# Mutating an antibody Fv against a dinoflagellate Ssb-like OB fold

The starting design is an antibody Fv that sits across the strands, loops and a short helix of its target, an Ssb-like single-stranded DNA binding OB-fold domain from Dinophyceae. Every structure and outcome here comes from computation rather than experiment.

Target: MASQSSTFVKVASIRPDSVHVNAIVKVLSCEAKLQCFVEGGDLSNASRFSRLVVGDETGTVMLQIGIQHHKLCDPGATVVLRGAHVETFCGQIRLGLGRWGRLTPVEDAAFVPNTSNDISAVDYALVAT

Starting design: VH: EVQLQQSGAELVKPGASVKLSCTASGFDVIFVYIHWVKQRPEKGLEWIGRIYSLLGTIKYDPKFQDKATITADTSSNTAYLQLSSLTSEDTAVYYCAGSEEFPLEYWGQGTTLTVSS VL: DIQMTQSPASLSASVGETVTITCRASGNIDGLLAWYQQKQGKSPQLLVYNADFLADGVPSRFSGSGSGTQYSLKINSLQPEDFGSYYCQHSYTYPWTFGGGTKLEIK

Predicted complex (target, then binder):
Amino acid sequence: MASQSSTFVKVASIRPDSVHVNAIVKVLSCEAKLQCFVEGGDLSNASRFSRLVVGDETGTVMLQIGIQHHKLCDPGATVVLRGAHVETFCGQIRLGLGRWGRLTPVEDAAFVPNTSNDISAVDYALVAT
Amino acid sequence: EVQLQQSGAELVKPGASVKLSCTASGFDVIFVYIHWVKQRPEKGLEWIGRIYSLLGTIKYDPKFQDKATITADTSSNTAYLQLSSLTSEDTAVYYCAGSEEFPLEYWGQGTTLTVSS
Amino acid sequence: DIQMTQSPASLSASVGETVTITCRASGNIDGLLAWYQQKQGKSPQLLVYNADFLADGVPSRFSGSGSGTQYSLKINSLQPEDFGSYYCQHSYTYPWTFGGGTKLEIK
Repeated sequence: MASQSSTFVKVASIRPDSVHVNAIVKVLSCEAKLQCFVEGGDLSNASRFSRLVVGDETGTVMLQIGIQHHKLCDPGATVVLRGAHVETFCGQIRLGLGRWGRLTPVEDAAFVPNTSNDISAVDYALVAT
Repeated sequence: EVQLQQSGAELVKPGASVKLSCTASGFDVIFVYIHWVKQRPEKGLEWIGRIYSLLGTIKYDPKFQDKATITADTSSNTAYLQLSSLTSEDTAVYYCAGSEEFPLEYWGQGTTLTVSS
Repeated sequence: DIQMTQSPASLSASVGETVTITCRASGNIDGLLAWYQQKQGKSPQLLVYNADFLADGVPSRFSGSGSGTQYSLKINSLQPEDFGSYYCQHSYTYPWTFGGGTKLEIK
């Protein structure tokens, strides 16, 4: 199988059907806990993930990461995402890494995130795709 | 699978320079921090520096700043460590190591450098 | 620069014993601490990252702990394959630095 091209995209171009998302983003905020899971309180699953708001100069998106990456909950940090996937959570999109996604912390990025375009705030059930 | 293959042992004279190589397979070196680590029995492990080719950044420990030059050639998937003005203090095993998501998760087999008159 | 002080420098223990190796940083490293195992004649291998997360394939008898400036690696029920040298290393700021190492000998 030939190697896949490593095309990087901007946050604003991410759609619900996007696959293998590669992007360079900054961390804007971090939520340590997630409550949207099975009713009846399997809280151990909630503690296994961190939710970040990340962005580039085109927009912001929610990113869910495993607890092995919890040290990236530091606003201002820059990360390179490779092979991220899009999932729908409570009617809104977010990025996840899954088994194949990679997250590399990096030190310098010159862009300023655009907080006026939160693509995770779109309710895709209301947009009638 | 993922491997870092280092060049063979070197025997060099004081005052010379040497260039050690570290070739990656199973991943593209452009997406991975490549670090260099020196090991002498009395001094343990010493971090020399690292290169990140995607963004073109290089960092050195200040004590190696005038001794070491780290480069990479992404077309050959190879990183290099050049050591100049060699002295007996440079006799050591030199490792390259990769950091993608976690610190120093991939290690080369090491290259023995002997500086002897 | 942050210096790492590792102890003990050497340690002898029998198979089945539990041992603990400690590492102290000269300043806060916020849990960005890794442990490496180096068997004789081999390269180091990542054992623990972020203080308490095991690298893939590492047996559960290994565990890491600590925060701030003080960290430990614990090996329960030592096995013959555990002998070798152990190094801590911080990745909090540049330069990255290693502890002086612990040589673990199994009797």

Numbering is sequential along each chain. Binder residues are marked VH or VL, and unmarked residues are the target's. VH covers the strands bearing V80, R82 and R102 through P105, while VL meets the loop and helix from I67 to K71. Each mutant is built on, and compared with, the best design so far, called the incumbent.

## VH Y33→F

True or false: VH Y33→F strengthens predicted binding. False; it gets far weaker.

This CDR-H1 tyrosine rests on T104 and hydrogen-bonds to the P105 backbone. Phenylalanine keeps the ring without the hydroxyl, and no reliable pose emerges, suggesting that the hydrogen bond helps anchor the Fv.

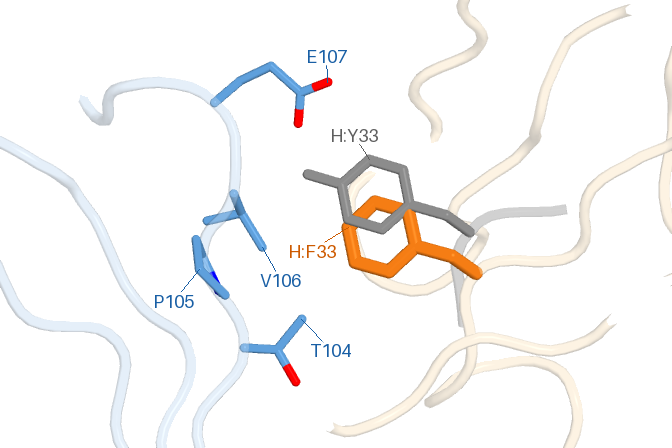
VH Y33→F beside T104 and P105, with the old side chain gray, the new one orange and target residues blue. Throughout, dashed lines are the polar contacts of just the one model drawn; the text follows the consensus of the predictions, so the two can differ.

## VH I30→T

How does VH I30→T look for binding? Poor; predicted binding deteriorates sharply.

The CDR-H1 isoleucine has no lasting target contact, yet the smaller, polar threonine leaves the docking uncertain. The contacts do not explain why.

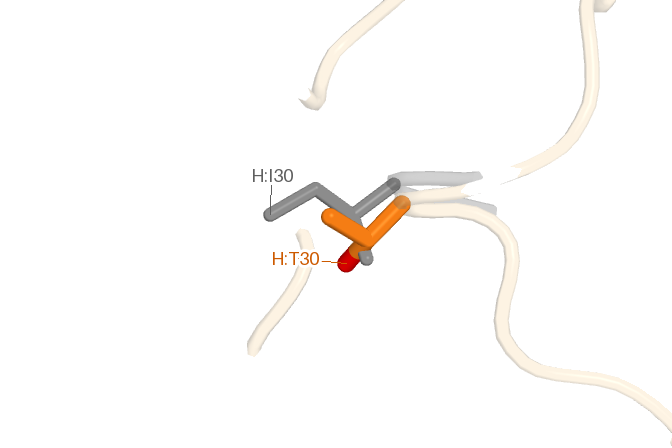
VH I30→T, with no target residue near enough to draw.

## VL N50→Q

In the model, does VL N50→Q tighten or loosen the complex? It loosens it greatly.

In CDR-L2, asparagine hydrogen-bonds to the Q68 backbone and lies against K71. Glutamine yields no dependable pose, perhaps because its extra methylene carries the amide past its partner.

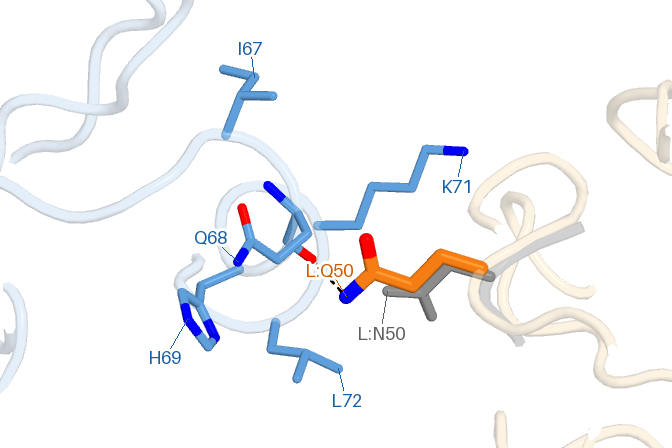
VL N50→Q near Q68 and K71.

## VH Y33→F/L54→E/E100→F

Is VH Y33→F/L54→E/E100→F worth making? Probably not; binding is predicted to fall steeply.

VH L54 in CDR-H2 touches the hydrophobic V80, an unlikely partner for glutamate. VH E100 in CDR-H3 forms salt bridges with R82 and R102, which phenylalanine cannot. The mutant has no trustworthy pose, but VH Y33→F does that alone, so the other mutations cannot be judged.

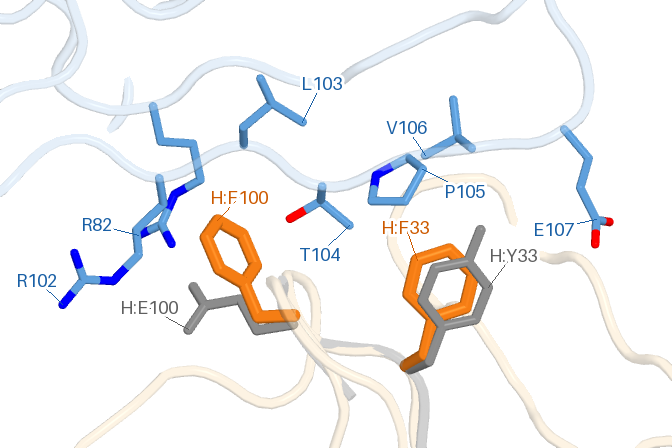
VH E100→F/Y33→F, laid onto the earlier pose, near R82, R102, T104 and P105.

## VH F31→Y

Relative to the incumbent, would VH F31→Y be expected to raise or lower binding? Lower it, and by a lot.

This CDR-H1 ring nestles against S6, F8 and R82. With tyrosine the model cannot place the Fv confidently; the added hydroxyl may fit poorly there.

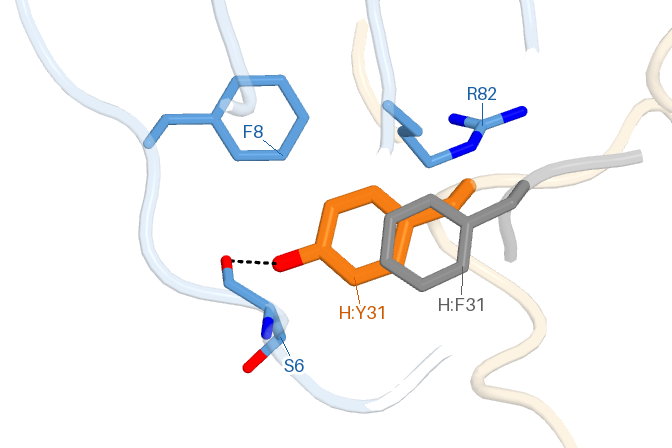
VH F31→Y beside S6, F8 and R82.

## VH E100→Q/F102→Q/VL L32→R

Is VH E100→Q/F102→Q/VL L32→R a stronger binder? No, it is predicted to be much weaker.

The mutations remove the charge paired with R82 and R102, take away the CDR-H3 ring against Q68 and H69, and put a positive charge where CDR-L1 touches K71. Any could contribute to the unresolved docking.

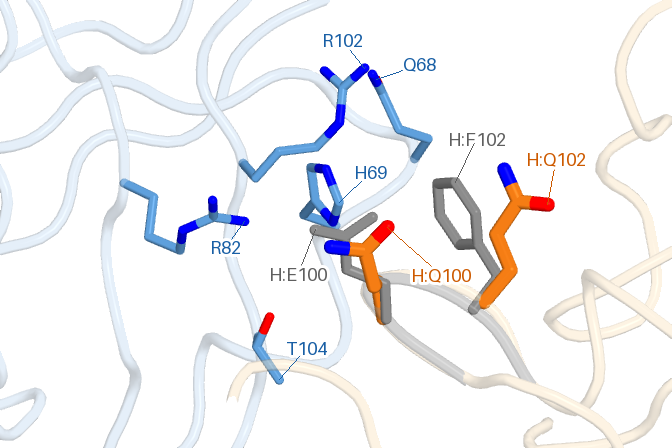
VH E100→Q/F102→Q, laid onto the earlier pose, near Q68, H69, R82 and R102.

## VH F31→L/VL L32→Y/F53→Y

True or false: VH F31→L/VL L32→Y/F53→Y improves modelled binding. False; it becomes far weaker.

The ring against F8 and R82 goes, a larger side chain faces K71, and the CDR-L2 ring on I67, Q68 and H70 acquires a hydroxyl. No convincing pose results, and the effects cannot be separated.

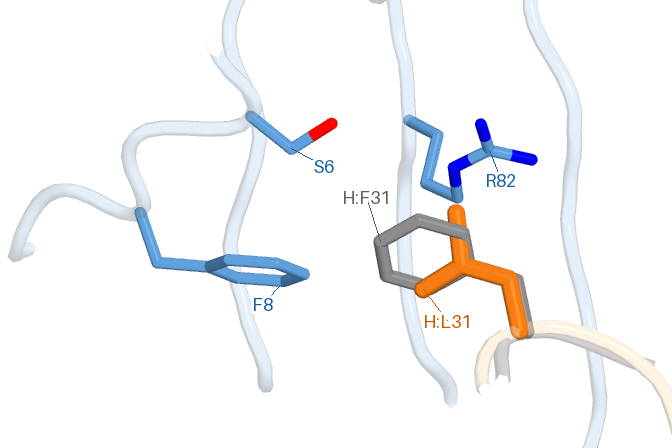
VH F31→L, laid onto the earlier pose, beside S6, F8 and R82.

## VH I30→T/F31→W/E100→F

How does VH I30→T/F31→W/E100→F look? Promising: predicted binding improves, and this mutant becomes the incumbent.

VH T30 hydrogen-bonds to R82 through its backbone, and VH W31 lies on R82 while giving up S6 and F8. VH F100 forfeits both salt bridges but still packs against R102 and keeps the backbone bond to T104. Aromatic faces suit arginine's flat, charged end, which may compensate.

Elsewhere, VH E101 gains L72 but loses its R102 packing and L103 backbone bond, VH F102 leaves H69, and VL D30 forms a salt bridge with K71. VH I30→T fares badly alone, so its effect evidently depends on context.

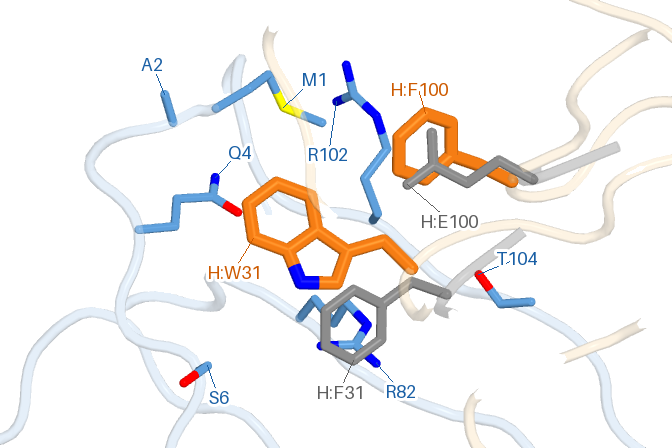
VH E100→F/F31→W near R82, R102 and T104.

## VL F53→N/Y94→L

Does VL F53→N/Y94→L tighten or loosen the modelled complex? It loosens it considerably.

Asparagine only grazes Q68, where phenylalanine covers I67, Q68 and H70, and framework residue VL Y49 loses Q68 too. VL 94 in CDR-L3 has no persistent contact in either the incumbent or the mutant, so the missing VL F53 ring is the likelier cause.

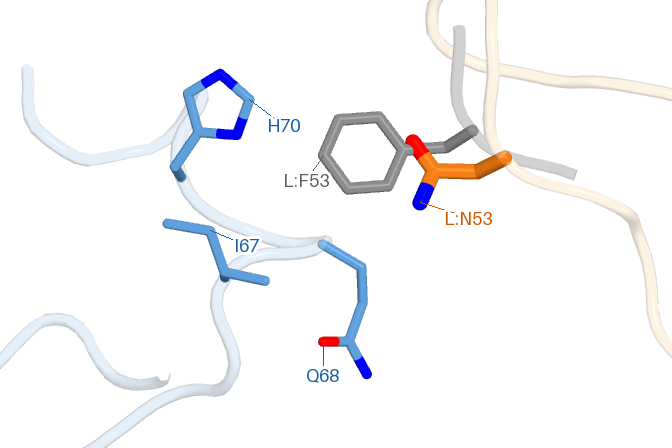
VL F53→N beside I67, Q68 and H70.

## VL G31→S/L32→G

Is VL G31→S/L32→G worth it? Not for binding; little change is expected, and the incumbent stays.

VL 31 in CDR-L1 merely brushes K71 either way. Removing the leucine sacrifices most of its contact with K71, but VL N50 now leans on that lysine, possibly making up the difference.

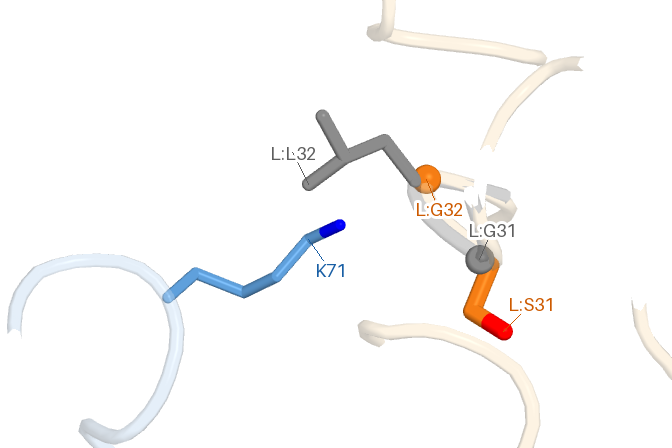
VL L32→G/G31→S near K71.

## VH F100→D/VL L32→A/F53→I

Should VH F100→D/VL L32→A/F53→I raise or lower predicted binding? Lower it, most likely by a wide margin.

Aspartate forms a salt bridge with R102 but loses the packing and the T104 backbone bond. Neither new VL side chain holds on to the target. One charge pair apparently cannot offset these combined losses.

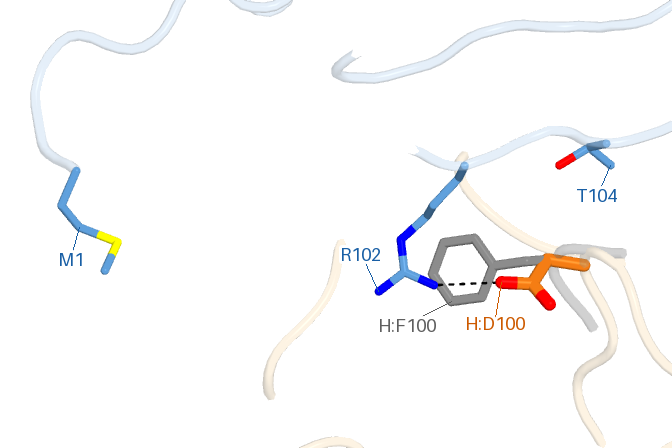
VH F100→D near R102 and T104.

## VH K59→R/VL L32→I

Is VH K59→R/VL L32→I predicted to bind more strongly? No, about as well, so it is not kept.

Arginine preserves the CDR-H2 salt bridge to E107, and isoleucine meets K71 as leucine does. Similar chemistry maintains the same contacts.

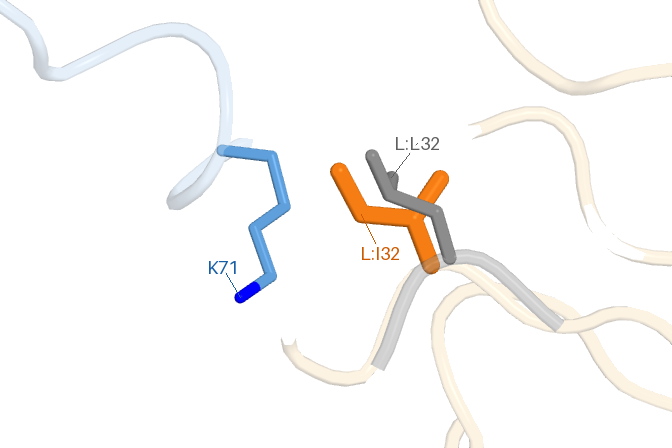
VL L32→I beside K71.

## VH F102→H/VL L32→K/F53→Y

True or false: VH F102→H/VL L32→K/F53→Y strengthens binding. False; the prediction is far weaker.

Both phenylalanines touching Q68 become more polar, and a lysine replaces the leucine against K71. The model settles on no clear pose. Charge repulsion is plausible, though no mutation is isolated.

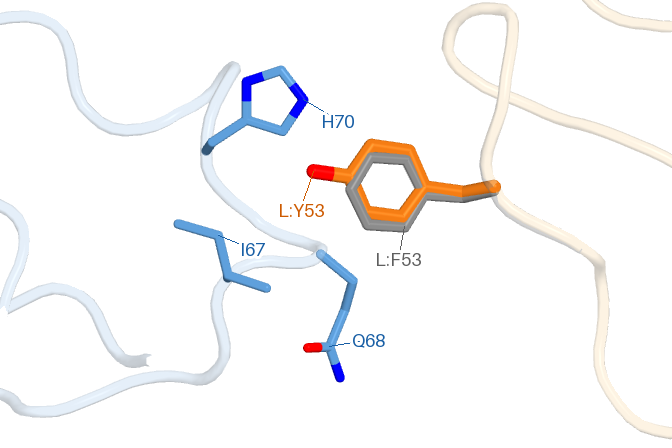
VL F53→Y, laid onto the earlier pose, beside I67, Q68 and H70.

## VH W31→F

How does VH W31→F look for binding? Poor; modelled binding declines.

Phenylalanine regains S6 and F8 while still touching R82, so it reaches more residues yet fares worse. This reversion isolates a benefit of tryptophan in this background, perhaps its broader face against the arginine.

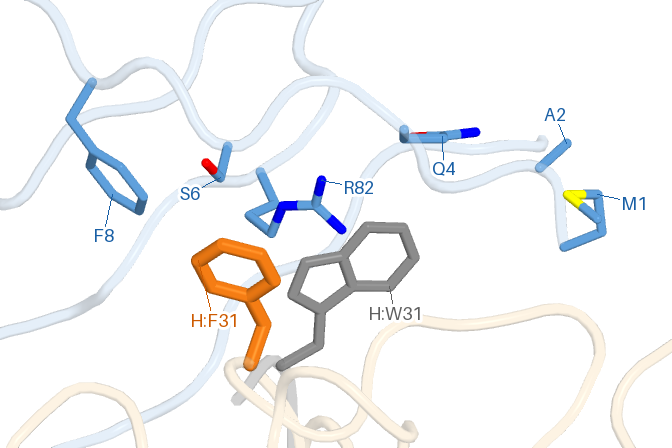
VH W31→F near S6, F8 and R82.

## VH F100→Y

In the model, does VH F100→Y tighten or loosen the complex? It tightens it, giving a new incumbent.

Both rings lie against R102, with the same backbone bond to T104. The hydroxyl may suit these polar surroundings, but no new contact accounts for the gain.

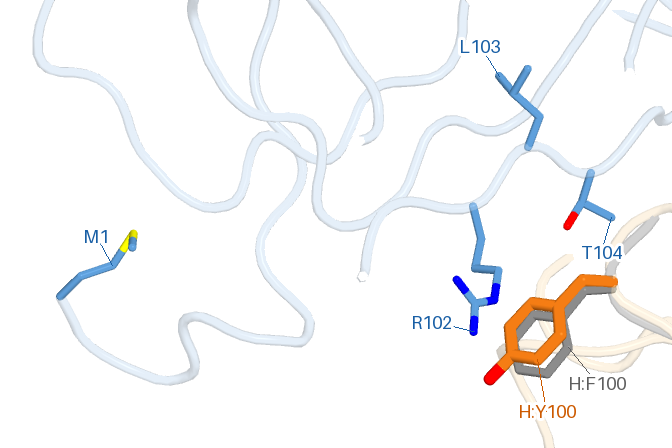
VH F100→Y beside R102 and T104.

## VH P103→H/VL L32→Y

Is VH P103→H/VL L32→Y worth trying? Probably, yes. A gain in binding is predicted, and both mutations carry forward.

Tyrosine takes over the contact with K71, offering a ring to the lysine. VH 103 has no steady target contact before or after, but its neighbor VH F102 gains K71, L72 and P105, so replacing proline may let CDR-H3 resettle. VH E101 loses P105, and VL D30 loses its K71 salt bridge. Neither mutation can take sole credit.

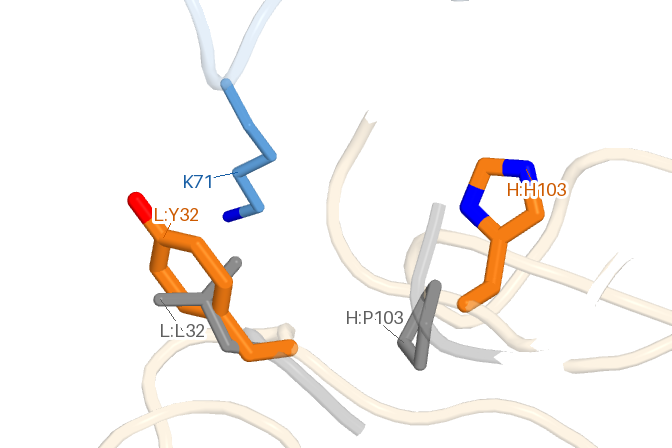
VL L32→Y/VH P103→H near K71.

## VH T30→D

Would VH T30→D be expected to raise or lower binding? Neither; it stays about level, and threonine remains.

The backbone bond to R82 persists, while the side-chain hydrogen bond becomes a salt bridge. Either polar partner seems adequate.

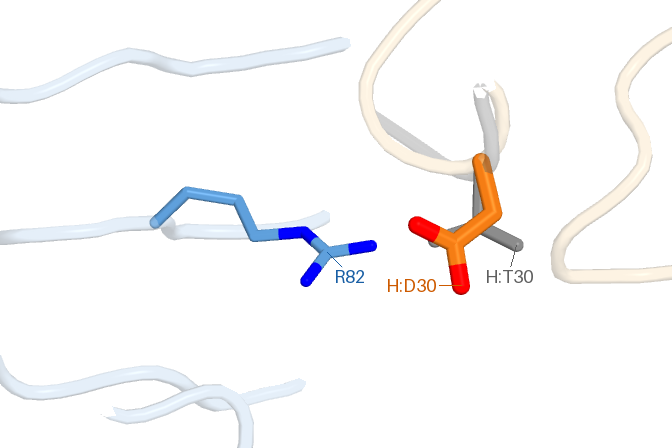
VH T30→D beside R82.

## The best design

The overall best carries VH I30→T/F31→W/E100→Y/P103→H/VL L32→Y. Its interface is confidently modelled, and its predicted binding is far better than the starting design's.

Final design: VH: EVQLQQSGAELVKPGASVKLSCTASGFDVTWVYIHWVKQRPEKGLEWIGRIYSLLGTIKYDPKFQDKATITADTSSNTAYLQLSSLTSEDTAVYYCAGSYEFHLEYWGQGTTLTVSS VL: DIQMTQSPASLSASVGETVTITCRASGNIDGYLAWYQQKQGKSPQLLVYNADFLADGVPSRFSGSGSGTQYSLKINSLQPEDFGSYYCQHSYTYPWTFGGGTKLEIK

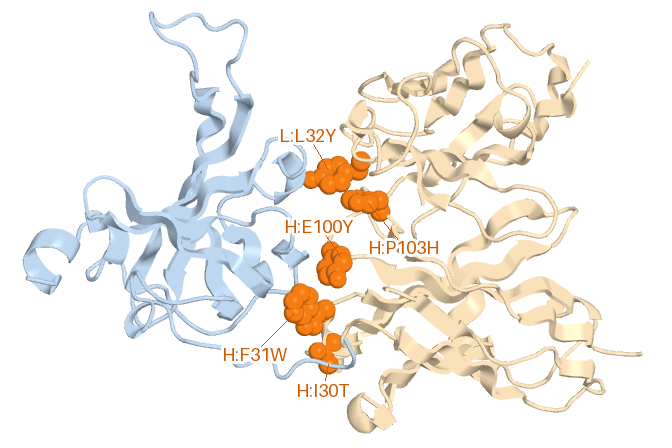
The final complex, with the target pale blue, the binder pale orange and side chains that differ from the start as orange spheres.

## What this target wants

The predictions favor aromatic faces against R82 and R102: tryptophan at VH 31 and tyrosine at VH 100, supported by threonine or aspartate at VH 30. They also favor keeping the side chains that bond to the target's backbone, VH Y33 at P105 and VL N50 at Q68.

Along the loop and helix, the preferred design keeps phenylalanine at VL 53 and VH 102, with VH E101 bonded to H69. VL 32 tolerates several uncharged residues, and tyrosine paired with VH H103 does best. VH Y52, VH L54 and VH L55 cover the hydrophobic patch of F8, V80 and V106, while lysine or arginine at VH 59 pairs with E107.

The models argue against removing the VH Y33 hydroxyl or lengthening VL N50. Less certainly, since these changes come only in combinations, they disfavor replacing VL F53 or placing a positive charge at VL 32 beside K71.